Scientist: The target is an HTH LysR-type domain-containing protein from Phyllobacteriaceae. Its site is mostly helical, and the binder is an antibody Fv.

Target: MDMIEAMKVAVAVARHNSFSSASRDLRLSAASVSRIVADLEADLGVRLFNRTTRQINLTDAGMEFVQKSTCLLEELDLMRSAVRERHDTPAASSTSPA

Starting design: VH: EVKLVESGGDLVKPGGSLKLSCAASGFSVSVYSMSWVRQTPDKRLEWVATIDVILGKIYYPDSVKGRFTISRDNAKNTLYLQIDSLKSEDTAIYFCARAIGGLAMLYWGQGTSVTVSS VL: DIVMTQSPATLSVTPGDRVSLSCRASQTVYTFLHWYQQKSHESPRLLIKFASTLLSGIPSRFSGSGSGSDFTLSINSVEPEDVGVYYCQNTLQWPVTFGGGTKLEIK

The predicted pose of the binder on its target:
């Protein structure tokens, strides 16, 4: 299971309050979004979402997971961008003192 | 020291356009989610655009979708907001902000004033 | 859209008072609620993220509580420098929305 993808899917489902809207935003099928969430819940051993026909509700575990996943994904992107910036910006960032 | 400086606000007629700028220093605009938030004359705050690095997408509320375009120039370390088909309801002070925890706005610029009047 | 309703609209207090500012969401936002302070002629300043997490550099007299749809910003002992407008913000889902604000003033 791709945990980064699973975290993004969980965050998107929460932000759109809709599996179908999240699937369109992520350019994934509704079936893929549902499968990724189900696989994530099975891996964690807890439910993250309870859903109705039109809306979803986060469980207590879901709230914690989405909140922490939001922070972790931000830190991951910062790390990736920092590594790229140090090695992708030839003259401006690595000259004179180095 | 993180700093955000907005510019480009002006007096415009309905139907006009402006391009707002937000010059950033102390960080790279490419690595953080960046937002525009406006404050209307009645002091209400309204979110109007986000480049979200978490999901890698751009988002707008329905009130401005199709008329506003957020963009950034990483080489100039500058965020932009193109605002088209301006309405009197778009009169506000426009702030750019660097987000934390997804969409909470940690750092704000001083704002730039846009007035739409005939 | 999630509507954020703040009360009271204006709160007049004496320095040293303990105050509470209310924010109510039209549907649950769980803990995806943040608080801002805006002093006169300044930009908003993030005080509290995720309902109760105080930002670095914010005085400990500020605290936040609540989950779901009812939230409170508390100031243990108001100081004259706390004058301003306080906003809550939903970030659970699009569109992200702000409350109408509570103006805190000193008598």
């Amino acid at each position: 299971m791709d945990m980064i993808e699973a975290m993004k899917v969980a965050v998107a489902v929460a932000r759109h309050n809709s599996f179908s809207s999240a699937s369109r935003d992520l350019r994934l099928s509704a079936a893929s979004v549902s499968r990724i969430v189900a696989d994530l819940e099975a891996d964690l051993g807890v439910r993250l979402f309870n859903r109705t026909t039109r809306q979803i509700n986060l469980t207590d575990a879901g709230m914690e997971f989405v909140q922490k996943s939001t922070c972790l994904l931000e830190e991951l992107d910062l790390m990736r961008s920092a590594v790229r910036e140090r090695h992708d910006t030839p003259a401006a960032s690595s000259t004179s003192p180095a | 020291e993180v700093k955000l400086v907005e510019s480009g606000g002006d007096l415009v007629k309905p139907g006009g356009s402006l391009k707002l700028s937000c010059a950033a220093s102390g960080f790279s605009v490419s690595v953080y989610s960046m937002s525009w938030v406006r404050q209307t004359p009645d002091k209400r705050l309204e979110w109007v655009a986000t480049i979200d690095v978490i999901l890698g997408k751009i988002y707008y509320p329905d009130s401005v979708k199709g008329r506003f375009t957020i963009s950034r120039d990483n080489a100039k370390n500058t965020l932009y907001l193109q605002i088209d088909s301006l309405k009197s309801e778009d009169t506000a002070i426009y702030f750019c902000a660097r987000a934390i925890g997804g969409l909470a706005m940690l750092y704000w610029g001083q704002g730039t004033s846009v007035t739409v009047s005939s | 859209d999630i509507v954020m309703t703040q009360s009271p609209a204006t709160l007049s207090v004496t320095p040293g008072d303990r105050v509470s500012l209310s924010c109510r969401a039209s549907q649950t936002v769980y803990t995806f609620l943040h608080w801002y302070q805006q002093k006169s002629h300044e930009s908003p300043r993030l005080l509290i993220k995720f309902a109760s997490t105080l930002l670095s550099g914010i005085p400990s007299r500020f605290s936040g509580s609540g989950s779901g749809s009812d939230f409170t910003l508390s100031i243990n002992s108001v100081e004259p420098e706390d004058v301003g407008v306080y906003y809550c913000q939903n970030t659970l889902q699009w569109p992200v929305t702000f409350g109408g604000g509570t103006k805190l003033e000193i008598k």

Colleague: Every binding verdict and structure here is computed rather than measured. Numbering runs sequentially along each chain; H: and L: mark the binder's heavy and light chains, and unprefixed residues are the target's.

Scientist: How does F to K at position L:50, in CDR-L2, rank against the start?

Colleague: Above it in predicted binding, so it becomes the current lead. Phenylalanine packs against Q67, whereas lysine only grazes Q67 and C71. H:L55 gains contact with V11, but the contacts offer no clear explanation.

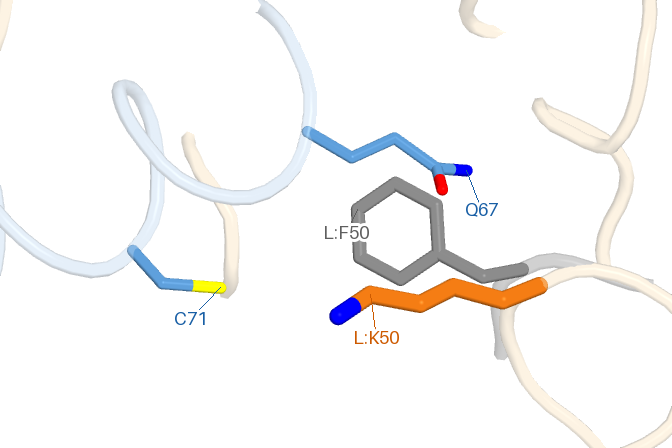
F to K at position L:50 beside Q67 and C71, with the old side chain gray, the new orange and target residues blue. Each close-up shows one of several predicted models, with close polar atoms joined by dashes; the description keeps to bonds found in a majority of the models.

Scientist: Does binding suffer with V to I at position H:53, Y to M at L:30 and L to M at L:92?

Colleague: Yes, badly, the prediction says. Methionine at L:30 loses tyrosine's hydrogen bond to the L58 backbone, while the other two positions remain peripheral. The binder shifts, and H:L55 leaves K8 and V11. No single change can be blamed.

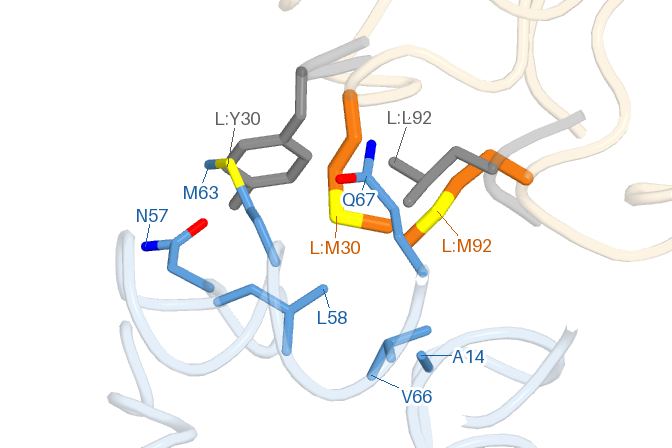
Methionines at L:30 and L:92, with A14, L58 and M63.

Scientist: Do Y to S at position H:32, D to Q at H:52 and G to K at H:101 reduce affinity?

Colleague: Yes, predicted affinity falls sharply, and no reliable pose emerges. The original residues pack against L78, form a salt bridge with R15 and hydrogen-bond to E74, respectively. Neutral glutamine cannot replace that charge pairing, which may contribute.

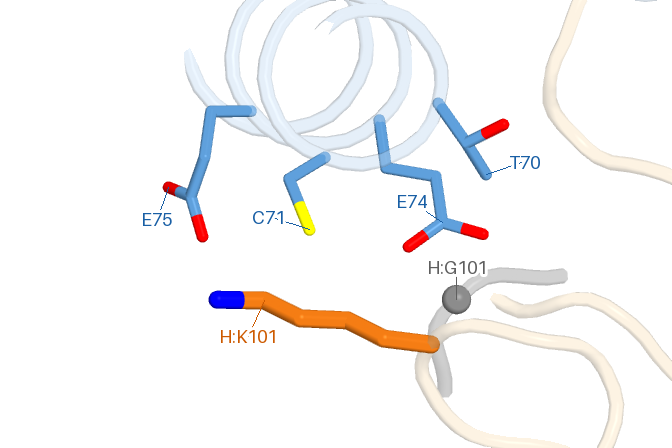
G to K at position H:101, near C71, E74 and E75.

Scientist: Is affinity likely to rise or fall with Y to L at position H:32, V to R at H:53 and I to R at H:100?

Colleague: It is predicted to rise, and all three carry forward. Valine and isoleucine hardly reach the target, but H:R53 forms a salt bridge with D77, and H:R100 with E74 and E75. H:L32 keeps L78 and adds E74. Positive charge plausibly suits this acidic helix, though the changes share the credit.

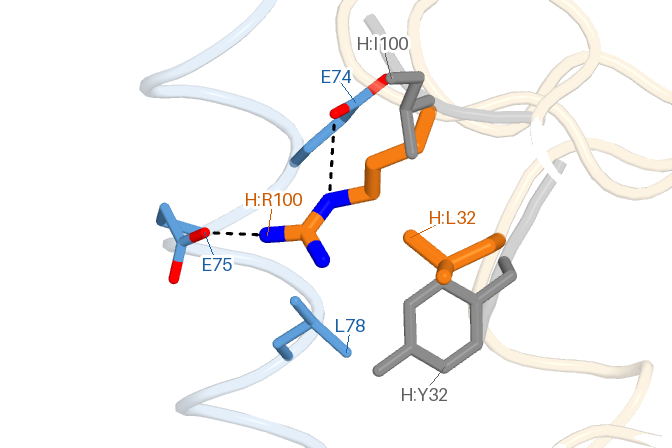
Leucine at H:32 and arginine at H:100, with E74, E75 and L78.

Scientist: Is G to R at position H:101, in CDR-H3, an upgrade or a downgrade?

Colleague: A large predicted downgrade. Arginine keeps the backbone hydrogen bond to E74 and adds contact with C71 and a salt bridge to E75, while L:F32 loses M63. Those contacts hardly explain the drop; perhaps the loop needs glycine's smallness or flexibility.

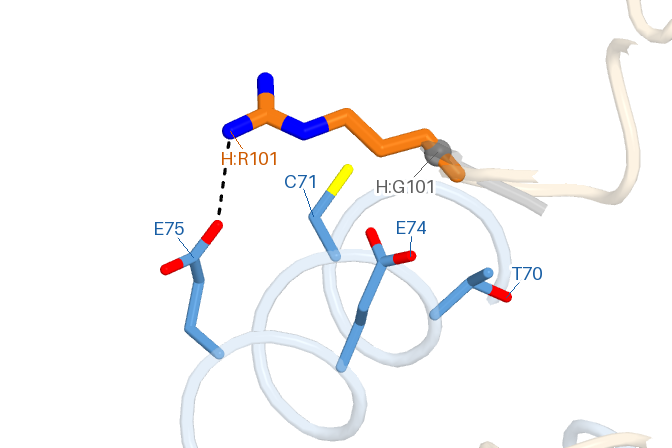
G to R at position H:101, with C71, E74 and E75.

Scientist: Where do Y to R at position H:59 and L to W at L:92 rank?

Colleague: Far below the current lead in predicted binding, with no trustworthy placement. H:Y59 packs against and hydrogen-bonds to D25, while L:L92 skims A14, R15 and L58. Losing the tyrosine or crowding in tryptophan could be responsible.

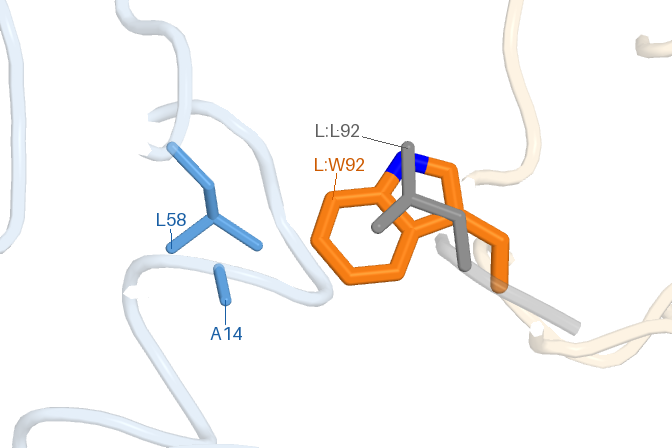
L to W at position L:92, near A14 and L58.

Scientist: Before I order D to V at position H:52, G to R at H:101 and L to F at H:103, do they hurt binding?

Colleague: Yes, severely in the prediction, and the pose is uncertain. Valine removes the charge that pairs with R15, and phenylalanine replaces a leucine resting against it. But arginine at H:101 is already damaging alone, so the others are hard to judge.

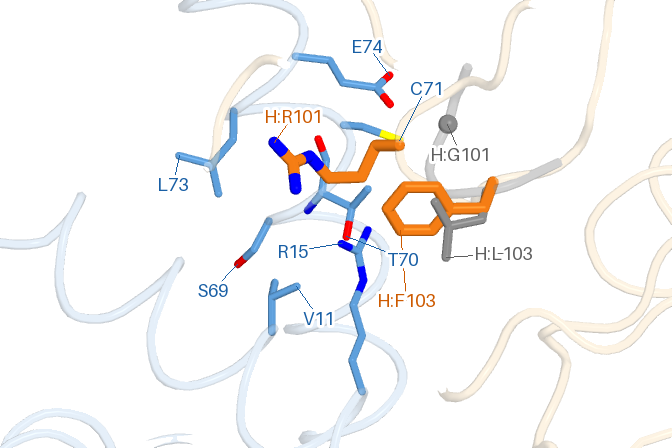
Arginine at H:101 and phenylalanine at H:103, laid onto the current lead's pose near R15, T70 and E74.

Scientist: Does affinity drop with I to M at position H:54 and G to N at H:102?

Colleague: Yes, predicted affinity decreases. Methionine keeps T70 and L73 but trades E74 for V11. Asparagine loses glycine's backbone hydrogen bond to E74, and H:R100 loses E75. A looser hold on the acidic helix may be the cause.

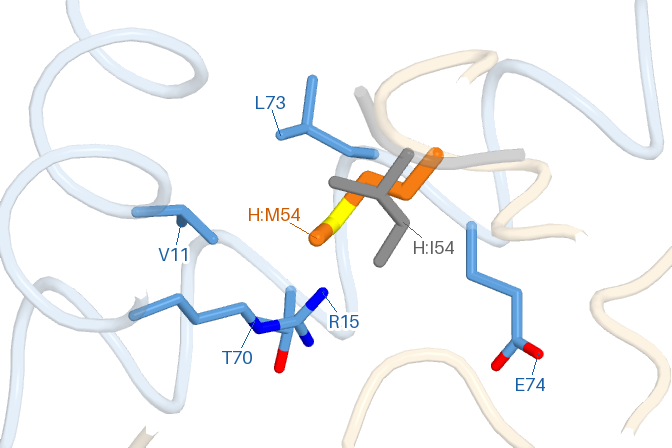
I to M at position H:54, with V11, T70, L73 and E74.

Scientist: Assess the next round: R to V at position H:53, R to I at H:100 and K to F at L:50.

Colleague: It is expected to lose affinity. Phenylalanine packs against Q67 and C71, but the salt bridges to D77, E74 and E75 disappear. That supports the arginines' value without isolating either.

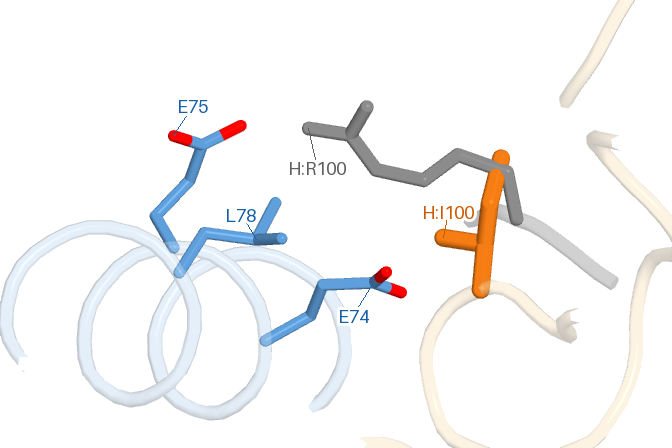
R to I at position H:100, near E74, E75 and L78.

Scientist: Upgrade or downgrade for G to R at position H:102?

Colleague: A steep downgrade, as modelled. The backbone hydrogen bond to E74 goes, and arginine merely brushes Q67, T70 and C71. Asparagine loses that bond too, suggesting glycine lets the loop approach the helix.

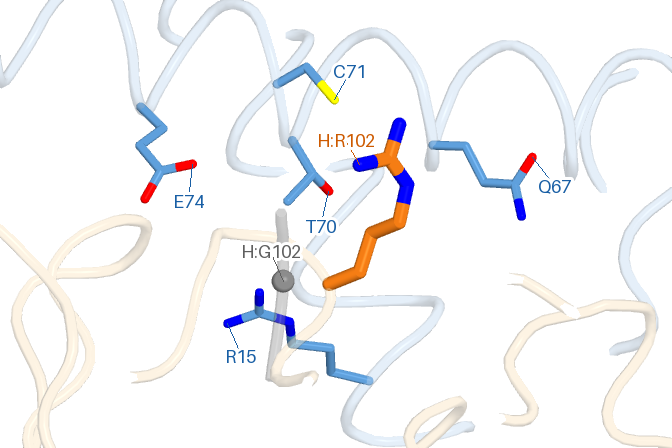
G to R at position H:102, with Q67, T70, C71 and E74.

Scientist: How does Y to H at position L:30, in CDR-L1, rank?

Colleague: About level in predicted binding, so the current lead stays. Like tyrosine, histidine hydrogen-bonds to the L58 backbone and lies against L58 and M63. Either polar ring apparently serves.

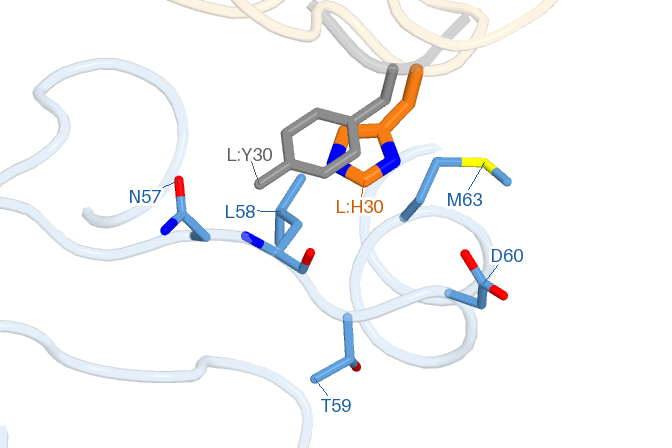
Y to H at position L:30, beside L58 and M63.

Scientist: Would Y to R at position L:30 and L to Y at L:92 hurt binding?

Colleague: Yes, predicted binding suffers greatly, with no dependable pose. The ring against L58 and M63 is gone, and a bulkier residue replaces the lightly touching leucine. Either could matter.

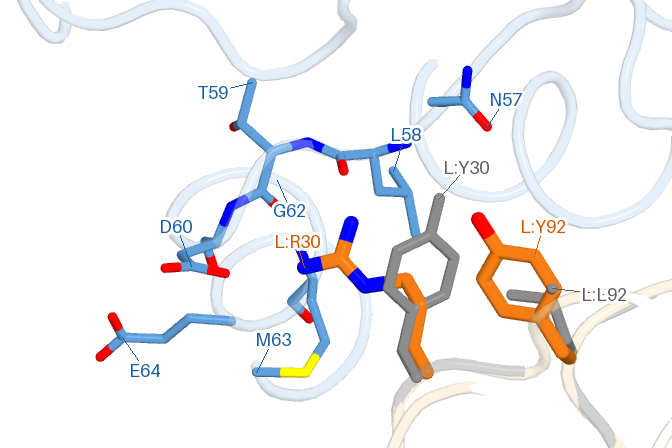
Arginine at L:30 and tyrosine at L:92, laid onto the current lead's pose near L58 and M63.

Scientist: Do K to G at position H:57 and K to F at L:50 reduce affinity?

Colleague: No, predicted affinity increases, and both enter the current lead. H:K57 hydrogen-bonds to the D25 backbone but sits near the like-charged R27; glycine makes no lasting contact. L:F50 adds C71 packing to the Q67 contact. Since lysine wins at L:50 in the first round, relieving repulsion at H:57 is the likelier explanation, though it isn't tested alone.

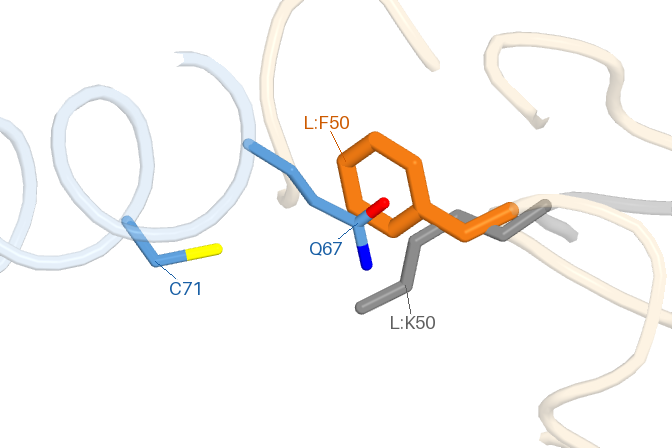
K to F at position L:50, beside Q67 and C71.

Scientist: Gain or loss for R to S at position H:98, G to S at H:101 and L to W at H:103?

Colleague: A predicted loss. H:98 gives up its faint touch on L78, H:S101 keeps the bond to E74, and tryptophan contacts T70 as well as R15. However, the binder shifts, pulling H:V31 off D77 and H:L32 off E74 and D77, which may outweigh the new contacts.

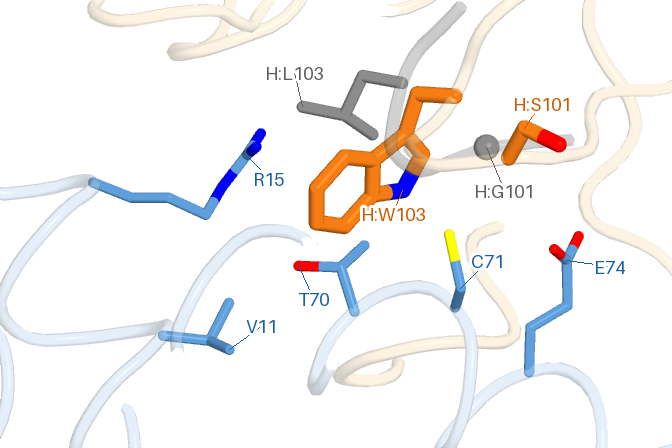
Serine at H:101 and tryptophan at H:103, with R15, T70 and E74.

Scientist: Are L to Y at position H:32 and R to I at H:100 an upgrade?

Colleague: They are a predicted downgrade. Tyrosine keeps L78 but loses leucine's E74 contact and backbone hydrogen bond to D77. Isoleucine cannot form the salt bridges to E74 and E75. Both losses probably weaken the grip on this helix.

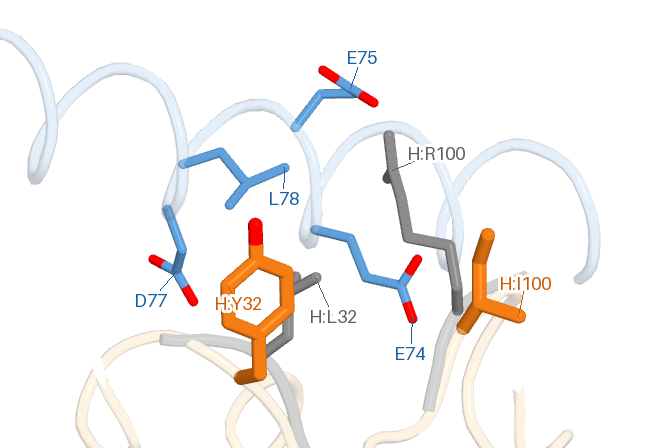
Tyrosine at H:32 and isoleucine at H:100, with E74, E75, D77 and L78.

Scientist: Which design is best overall?

Colleague: The one carrying H:L32, H:R53, H:G57 and H:R100, with L:50 back at phenylalanine. Its predicted binding is far better than the start's, and its interface is confidently modelled.

Final design: VH: EVKLVESGGDLVKPGGSLKLSCAASGFSVSVLSMSWVRQTPDKRLEWVATIDRILGGIYYPDSVKGRFTISRDNAKNTLYLQIDSLKSEDTAIYFCARARGGLAMLYWGQGTSVTVSS VL: DIVMTQSPATLSVTPGDRVSLSCRASQTVYTFLHWYQQKSHESPRLLIKFASTLLSGIPSRFSGSGSGSDFTLSINSVEPEDVGVYYCQNTLQWPVTFGGGTKLEIK

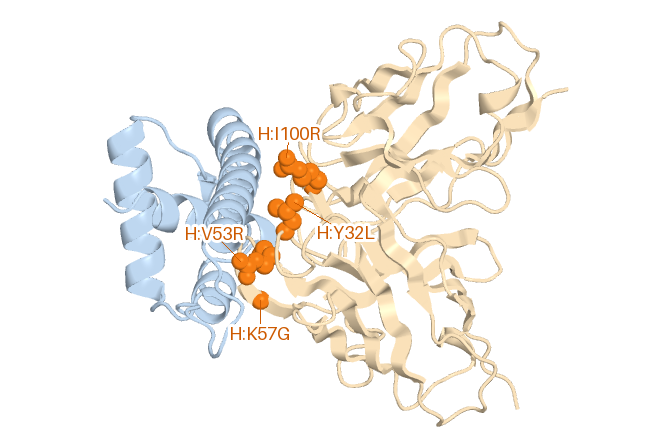
The final complex, with the target pale blue, the binder pale orange and side chains differing from the start as orange spheres.

Scientist: So what does this target want?

Colleague: The predictions favor arginines at H:53 and H:100 facing D77, E74 and E75, with leucine at H:32 alongside and glycines at H:101 and H:102 bonding to E74. They favor tyrosine or histidine at L:30, while L:50 accepts lysine or phenylalanine. The best design also keeps H:D52 and H:L103 on R15, H:Y59 on D25, and hydrophobic H:I54 and H:L55 against the helices, though none is tested alone.

Avoid arginine at either CDR-H3 glycine, however close the acidic residues are. Less certainly, the predictions discourage large rings at L:92 and positive charge at H:57 near R27.